Designing a minibinder for 7,8-dihydroneopterin aldolase

The target is 7,8-dihydroneopterin aldolase from Ligilactobacillus.

Target sequence: MYQIELKKMKFHSHIGVHPEEKMVGQDLEIDLRVQLNIAPNLQDKLSDYISYAKFYSIIRDIVATSRDDLIETVAKKITTSIKNKYPKQIAWVEVCVKKKTLPIDGIMESANVILKE

Starting binder sequence: SEAELNKLRRMLKYLIGRYARVLKAPMDELRREPGVDPDEVNRLEKGFDDLMKQVDAAKSQREARRAYNASRQAARRIIKLLKEMEERRRNQ

All structures and binding outcomes here are computed predictions, and none has been measured in the lab.

The first trial makes two changes to the starting binder, our initial reference: Met11Ile and Gln61Phe. Met11, in the first helix, rests against the target's Thr101, while Gln61, in the third, grazes its Ile107. Does the binder now hold the target more or less avidly? Much less avidly, the prediction says. The variant finds no reliable placement, so there are no contacts to show which change is responsible.

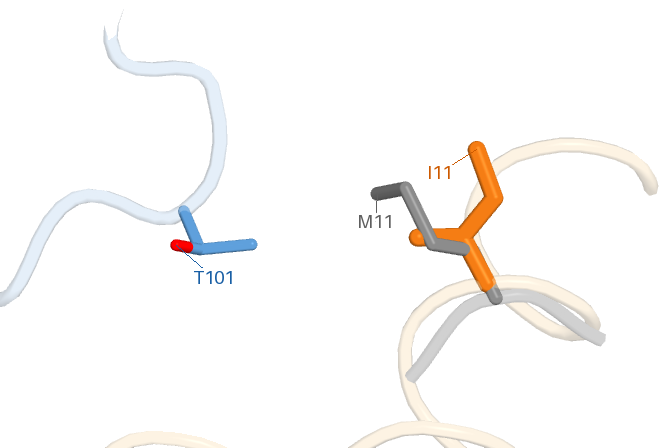
Met11Ile beside the target's Thr101, with the old side chain in gray, the new one in orange and the target in blue. These views use one predicted model apiece and draw its polar contacts as dashes; only those that persist from model to model count as bonds in the text.

Next come Leu15Phe, Arg18Leu, Tyr19Phe and Ile79Val. Leu15 touches the target's Thr101, and Arg18 hydrogen-bonds to its His12 and forms a salt bridge with its Asp27. Tyr19 lies against target residues Glu20 and Val24, and Ile79 against Pro19, Glu20 and Met23. Does this give the target a stronger partner? No, a far weaker one is predicted, with no dependable binding mode. Reshaping so much of the interface at once may be the problem.

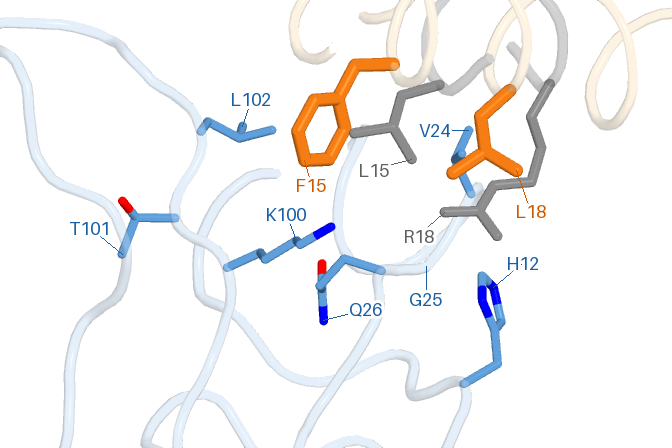
Arg18Leu and Leu15Phe near target residues including His12, Val24 and Thr101.

Another set combines Leu15Gly, Arg62His, Arg66Ala and Arg76Ser. Leu15 sits on the target's Thr101, while Arg62 and Arg66 brush its Ile107 and Asp105, respectively. Arg76 hydrogen-bonds to the target's His18, touches its Pro19 and pairs with its Glu20. Is this predicted to improve on the reference? No, the two are roughly equal. Gly15 and Ala66 make no lasting contact and Ser76 very little, but His62 hydrogen-bonds to the target's Asp105 and Met11 reaches its Lys100. Those gains may offset the losses, though the starting design stays the reference.

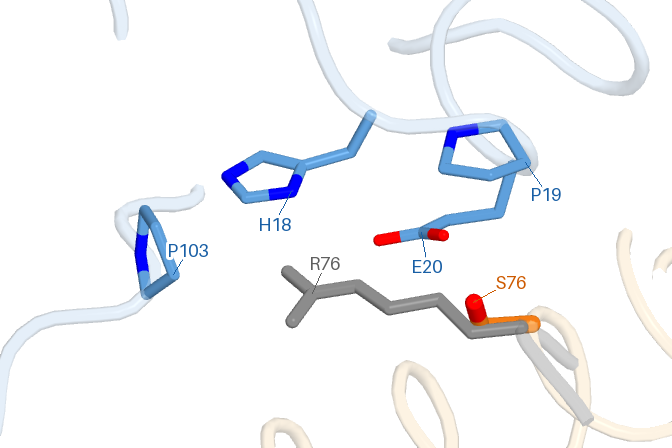
Arg76Ser with the target's His18, Pro19, Glu20 and Pro103.

Arg18Ile replaces the arginine that engages the target's His12 and Asp27, and Ala74Ser alters a binder position with no consistent target contact. True or false: the pair strengthens binding? False; predicted binding gets much weaker, and the complex cannot be modelled convincingly. Isoleucine cannot make arginine's polar contacts, but serine also favors a helix less than alanine does, so either change could contribute.

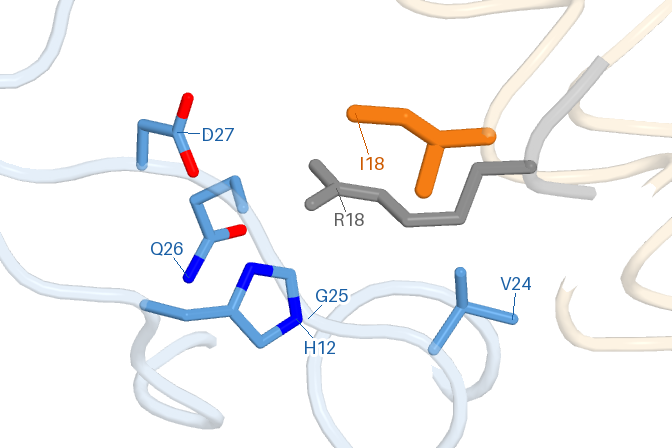
Arg18Ile near the target's His12, Val24 and Asp27.

In the binder's third helix, Arg65 and Asn69 hydrogen-bond to the target's backbone at Met108 and Ile104, respectively. Do Arg65Gln and Asn69Met together weaken binding? No, they are predicted to strengthen it, and this variant becomes the reference. Gln65 hydrogen-bonds to the backbone of the target's Leu102 and Ile104 and touches its Ile107, while Met69 covers its Pro103, Ile104 and Asp105. This stretch of the target is a loop, and it plausibly suits an amide that can both donate and accept hydrogen bonds, backed by a nonpolar neighbor.

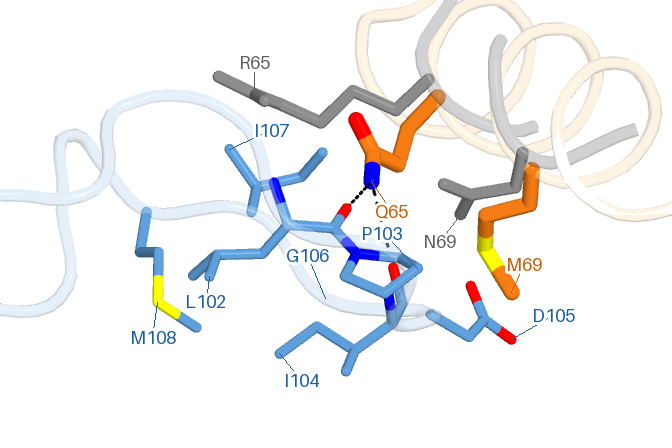
Arg65Gln and Asn69Met along the target loop from Leu102 to Met108.

The following trial combines Met11Ile, Asn42Asp, Tyr68His and Met69Leu. Met11 and Tyr68 both touch the target's Thr101, Met69 lies along its Pro103 to Asp105, and Asn42, in the second helix, has no regular target contact. Does the combination favor binding or disfavor it? It favors it in the model, and all four changes carry forward. His68 and Leu69 keep their predecessors' partners, Ile11 only skims Thr101, and Asp42 stays out of the interface. Elsewhere, the binder's Leu15 and Arg18 gain contact with the target's Gln26 and Val24, respectively. The binder may seat better, though no single change can take the credit. Met11Ile, also part of the first trial, is evidently tolerable in this setting.

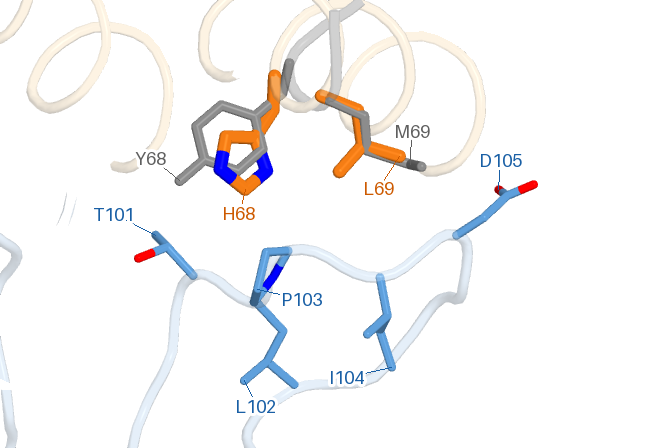
Met69Leu and Tyr68His beside target residues Thr101 to Asp105.

The binder's Ile79 nestles against the target's Pro19, Glu20 and Met23. After Ile79Arg, is binding more or less avid? Far less avid, it seems from the prediction, which yields no credible arrangement of the two proteins. Although Glu20 offers an opposite charge, the proline and methionine probably call for a compact, nonpolar partner.

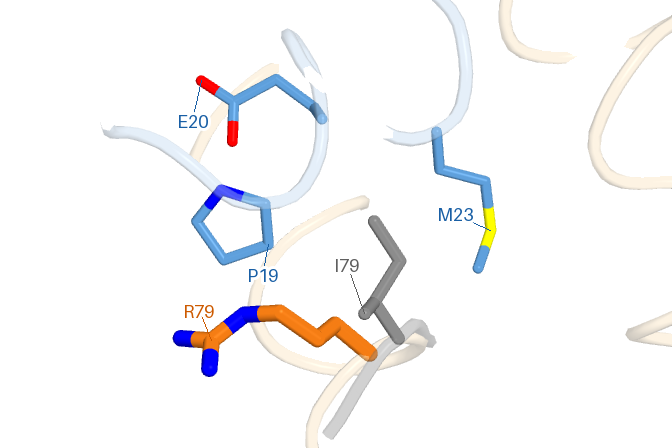
Ile79Arg, overlaid on the reference pose, with the target's Pro19, Glu20 and Met23.

Arg18 now hydrogen-bonds to the target's His12 and leans on its Val24, while the binder's Ala75 just reaches its Glu20. Do Arg18Ala and Ala75Gly give the target a stronger partner? No, a much weaker one is expected, and its position on the target is uncertain. Alanine may be too short to reach Val24, and glycine may loosen the third helix, but this trial cannot separate the two effects.

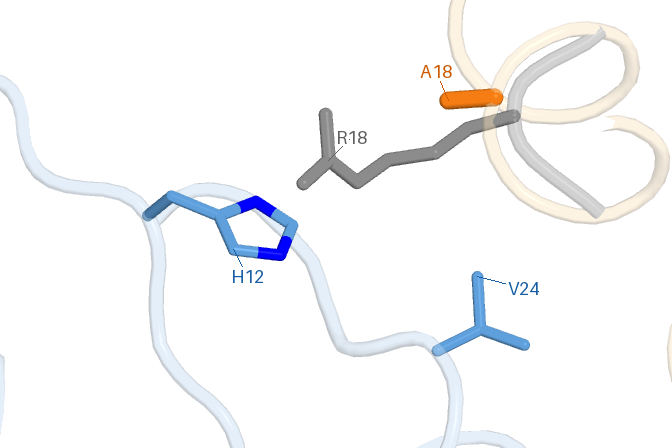
Arg18Ala, overlaid on the reference pose, with the target's His12 and Val24.

Lys7Glu reverses a positive charge that sits near the target's likewise positive Lys100, and Gln61Asp shortens a side chain resting on its Ile107. Is this variant predicted to be an improvement? No, it comes out about level, and the reference stands. Glu7 has no persistent contact, and Asp61 still touches Ile107. The nearby like charges were perhaps costing little.

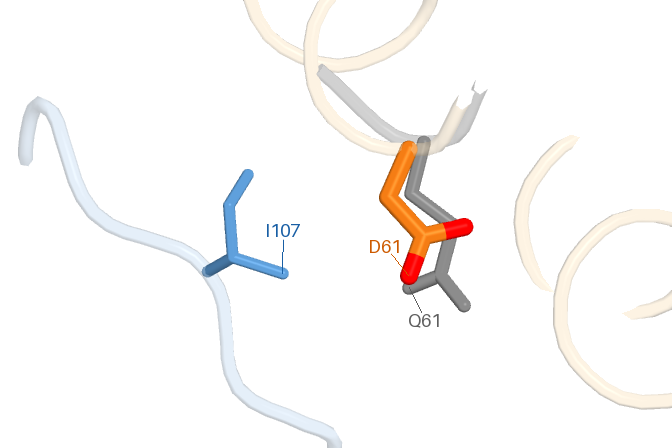
Gln61Asp beside the target's Ile107.

Now the first helix receives Leu12Lys, Tyr14His, Arg18Gly and Val22Leu. The binder's Leu12 and Tyr14 lightly touch the target's Thr101 and Asp27, respectively. Arg18 engages the target's His12 and Val24, and Val22 also rests on Val24. True or false: these changes strengthen binding? False; computed binding falls sharply. Lys12, His14 and Gly18 make no lasting target contacts, Leu22 only grazes Val24, and the binder's His68 loses the target's Thr101. The first helix seems to lose much of its grip, possibly also because glycine destabilizes it.

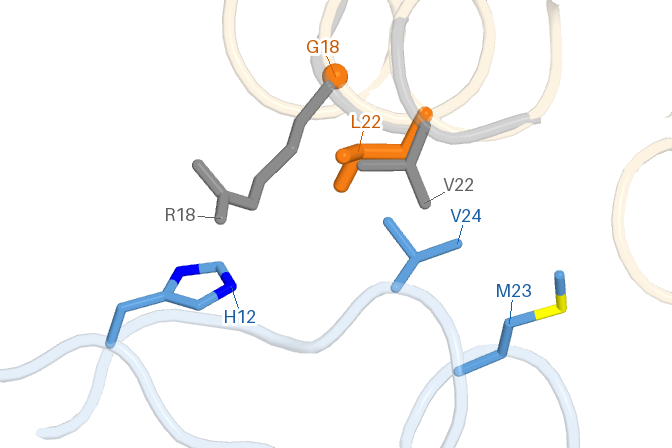
Arg18Gly and Val22Leu with the target's His12, Met23 and Val24.

Gln65Arg restores the starting residue where glutamine now bonds to the backbone of the target's Leu102 and Ile104 and touches its Ile107. Does it weaken binding? Yes, greatly, according to the prediction. Arg65 bonds to the target's backbone at Gly106 and Met108 instead, and the binder's Leu69 loses contact with Ile104. Because this change comes alone, it shows that glutamine matters in this design. The longer arginine likely reaches past the spot where the amide fits.

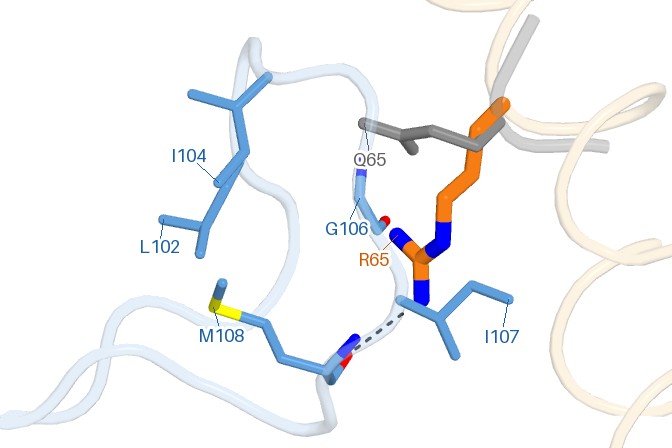
Gln65Arg with the target's Leu102, Ile104, Gly106, Ile107 and Met108.

One helical turn away, the binder's Arg62 forms a salt bridge with the target's Asp105. Does Arg62Glu favor binding or disfavor it? It disfavors it in the model. Glu62 touches the target's Ile107, but the salt bridge is gone. Histidine here, in an earlier combination, hydrogen-bonded to Asp105 with no net penalty, so the likely preference is for a side chain that complements the aspartate over one that shares its charge.

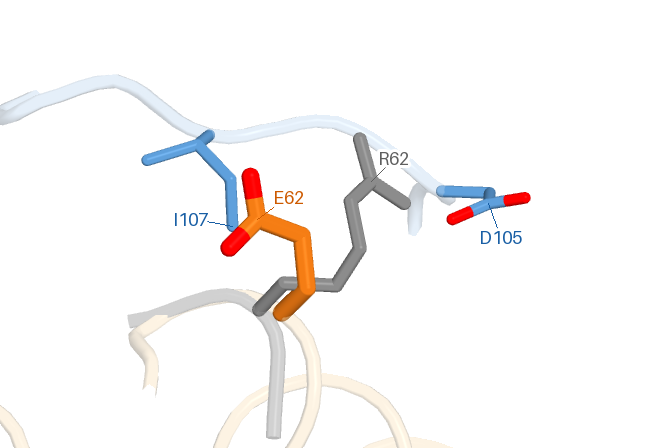
Arg62Glu near the target's Asp105 and Ile107.

Gln65Arg and Leu69Asn return two binder positions to their starting residues. They replace the glutamine bonded to the target's Leu102 and Ile104 and the leucine covering its Pro103 to Asp105. Is the binder then more or less avid? It is predicted to be far less avid, with no trustworthy bound structure. Gln65Arg alone already does heavy damage, so the share due to Leu69Asn is unclear.

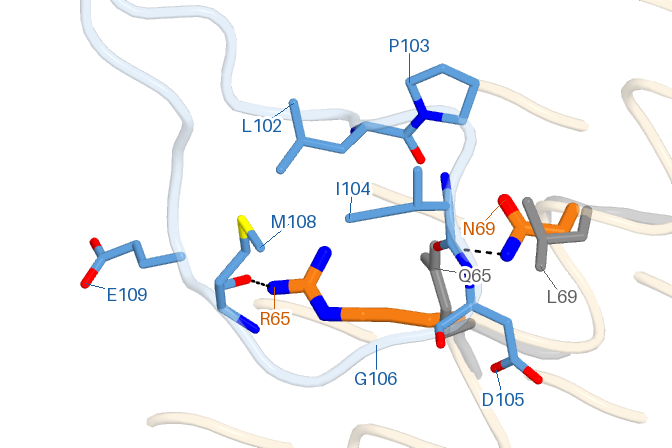
Leu69Asn and Gln65Arg near target residues including Leu102, Pro103, Ile104 and Asp105.

Back in the first helix, Leu15 lies against the target's Gln26 and Thr101. Does Leu15Gln give the target a stronger partner? Yes, a stronger one is predicted, and it becomes the reference. Gln15 keeps both contacts and adds a hydrogen bond to the backbone of the target's Gly25. The binder's Lys7 also gains a salt bridge with the target's Glu109, although Arg18 loses its hydrogen bond to His12. Glutamine probably suits this polar patch because it fills similar space to leucine while also bonding to the backbone.

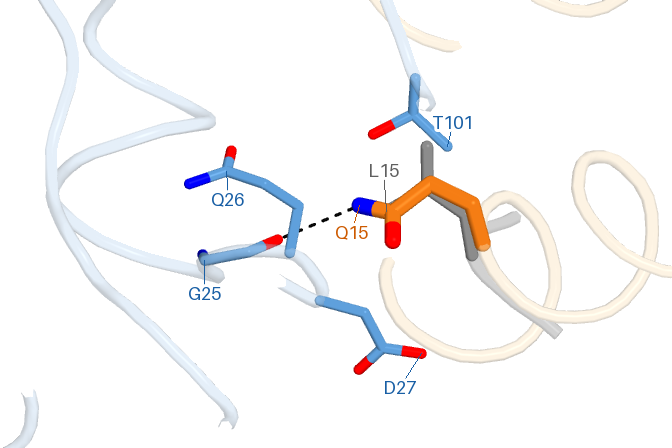
Leu15Gln with the target's Gly25, Gln26, Asp27 and Thr101.

Tyr19Gln and Leu69Ala shrink two binder side chains. Tyr19 lies on the target's Glu20 and Val24, and Leu69 on its Pro103 to Asp105. Is this predicted to improve on the reference? No, it is a large step backward. Gln19 keeps only Val24, Ala69 loses hold of the loop, and Gln65 loses its backbone hydrogen bonds. Leu69 may help hold the loop where Gln65 can reach it, though the loss of tyrosine could matter too.

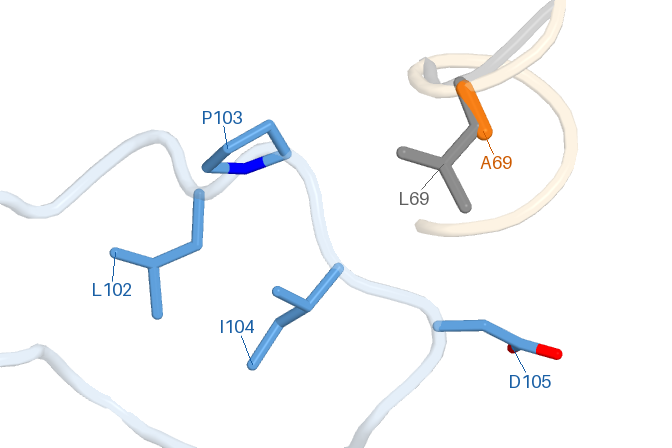
Leu69Ala beside target residues Leu102 to Asp105.

Arg18Leu now comes on its own. In the reference, Arg18 touches the target's His12, Val24 and Gln26 and pairs with its Asp27. True or false: the change strengthens binding? False; predicted binding is essentially unchanged, and arginine stays. Leu18 keeps only the contact with Val24, so the salt bridge appears dispensable here. Every earlier variant that replaced Arg18 fared badly, including one with leucine, but each carried other changes and lacked Gln15. Those results therefore never established that arginine is essential.

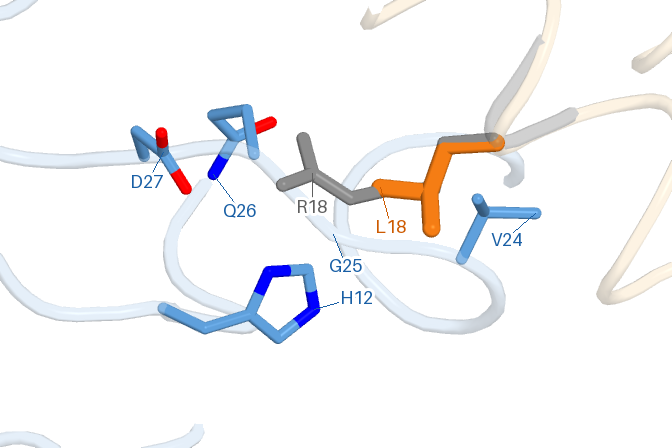
Arg18Leu near the target's His12, Val24, Gln26 and Asp27.

The binder's His68 rests on the target's Thr101. Does His68Leu weaken binding? Yes, the model says it does. Leu68 still touches Thr101, while the distant salt bridge between the binder's Lys7 and the target's Glu109 disappears. A flat ring with a polar group, as in histidine or the original tyrosine, may suit this spot better, but the contacts do not clearly explain the drop.

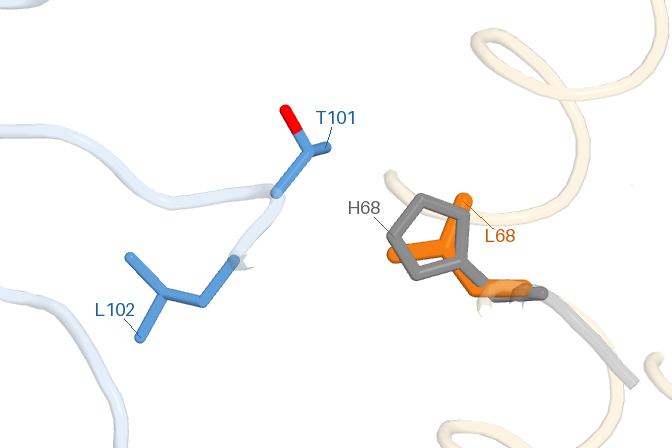
His68Leu with the target's Thr101 and Leu102.

Ser60 sits in a binder loop just before the third helix, with no sustained target contact. Does Ser60Asn favor binding or disfavor it? Neither, judging by the prediction, and the reference is kept. Asn60 also stays clear of the target, as might be expected of a small polar swap outside the interface.

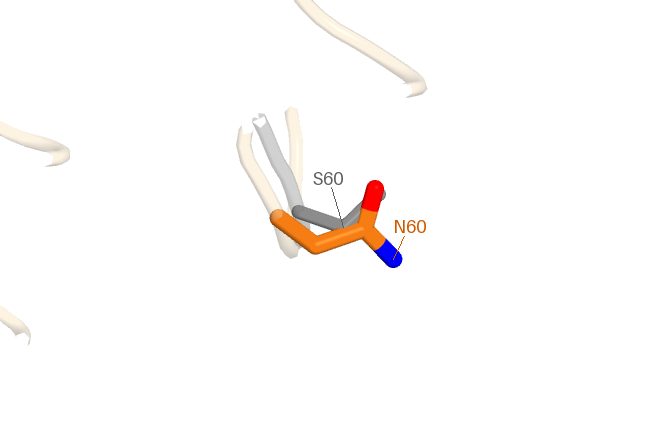
Ser60Asn, with no target residue close enough to be drawn.

The best design overall is the one reached with Leu15Gln. It differs from the start by Met11Ile, Leu15Gln, Asn42Asp, Arg65Gln, Tyr68His and Asn69Leu, is predicted to bind far better, and has a confidently modelled interface.

Final binder sequence: SEAELNKLRRILKYQIGRYARVLKAPMDELRREPGVDPDEVDRLEKGFDDLMKQVDAAKSQREAQRAHLASRQAARRIIKLLKEMEERRRNQ

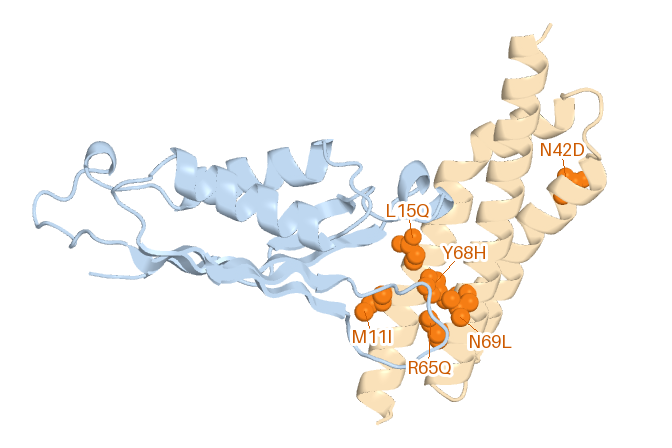
The whole final complex, with the target in pale blue, the binder in pale orange and side chains that differ from the start as orange spheres.

So what does this target want? The predictions favor glutamines at binder positions 15 and 65, where they hydrogen-bond to the target's backbone at Gly25 and at Leu102 and Ile104. They favor a sizeable nonpolar residue at binder position 69, such as leucine or methionine, over the target's Pro103 to Asp105, and isoleucine at 79 against its Pro19 and Met23. Histidine is preferred to leucine at 68, and arginine to glutamate at 62, opposite the target's Asp105.

The binder's Tyr19, Val22 and Leu23 cover the target's Val24, and its Arg72 and Arg76 pair with the acidic patch at Glu20 and Glu21, though none of these is tested alone. Binder position 18 accepts arginine or leucine in the final design, both reaching Val24. The predictions argue against arginine at 65 or 79 and a negative charge at 62, and, less certainly because other changes came along, against very small side chains at 18 or 69.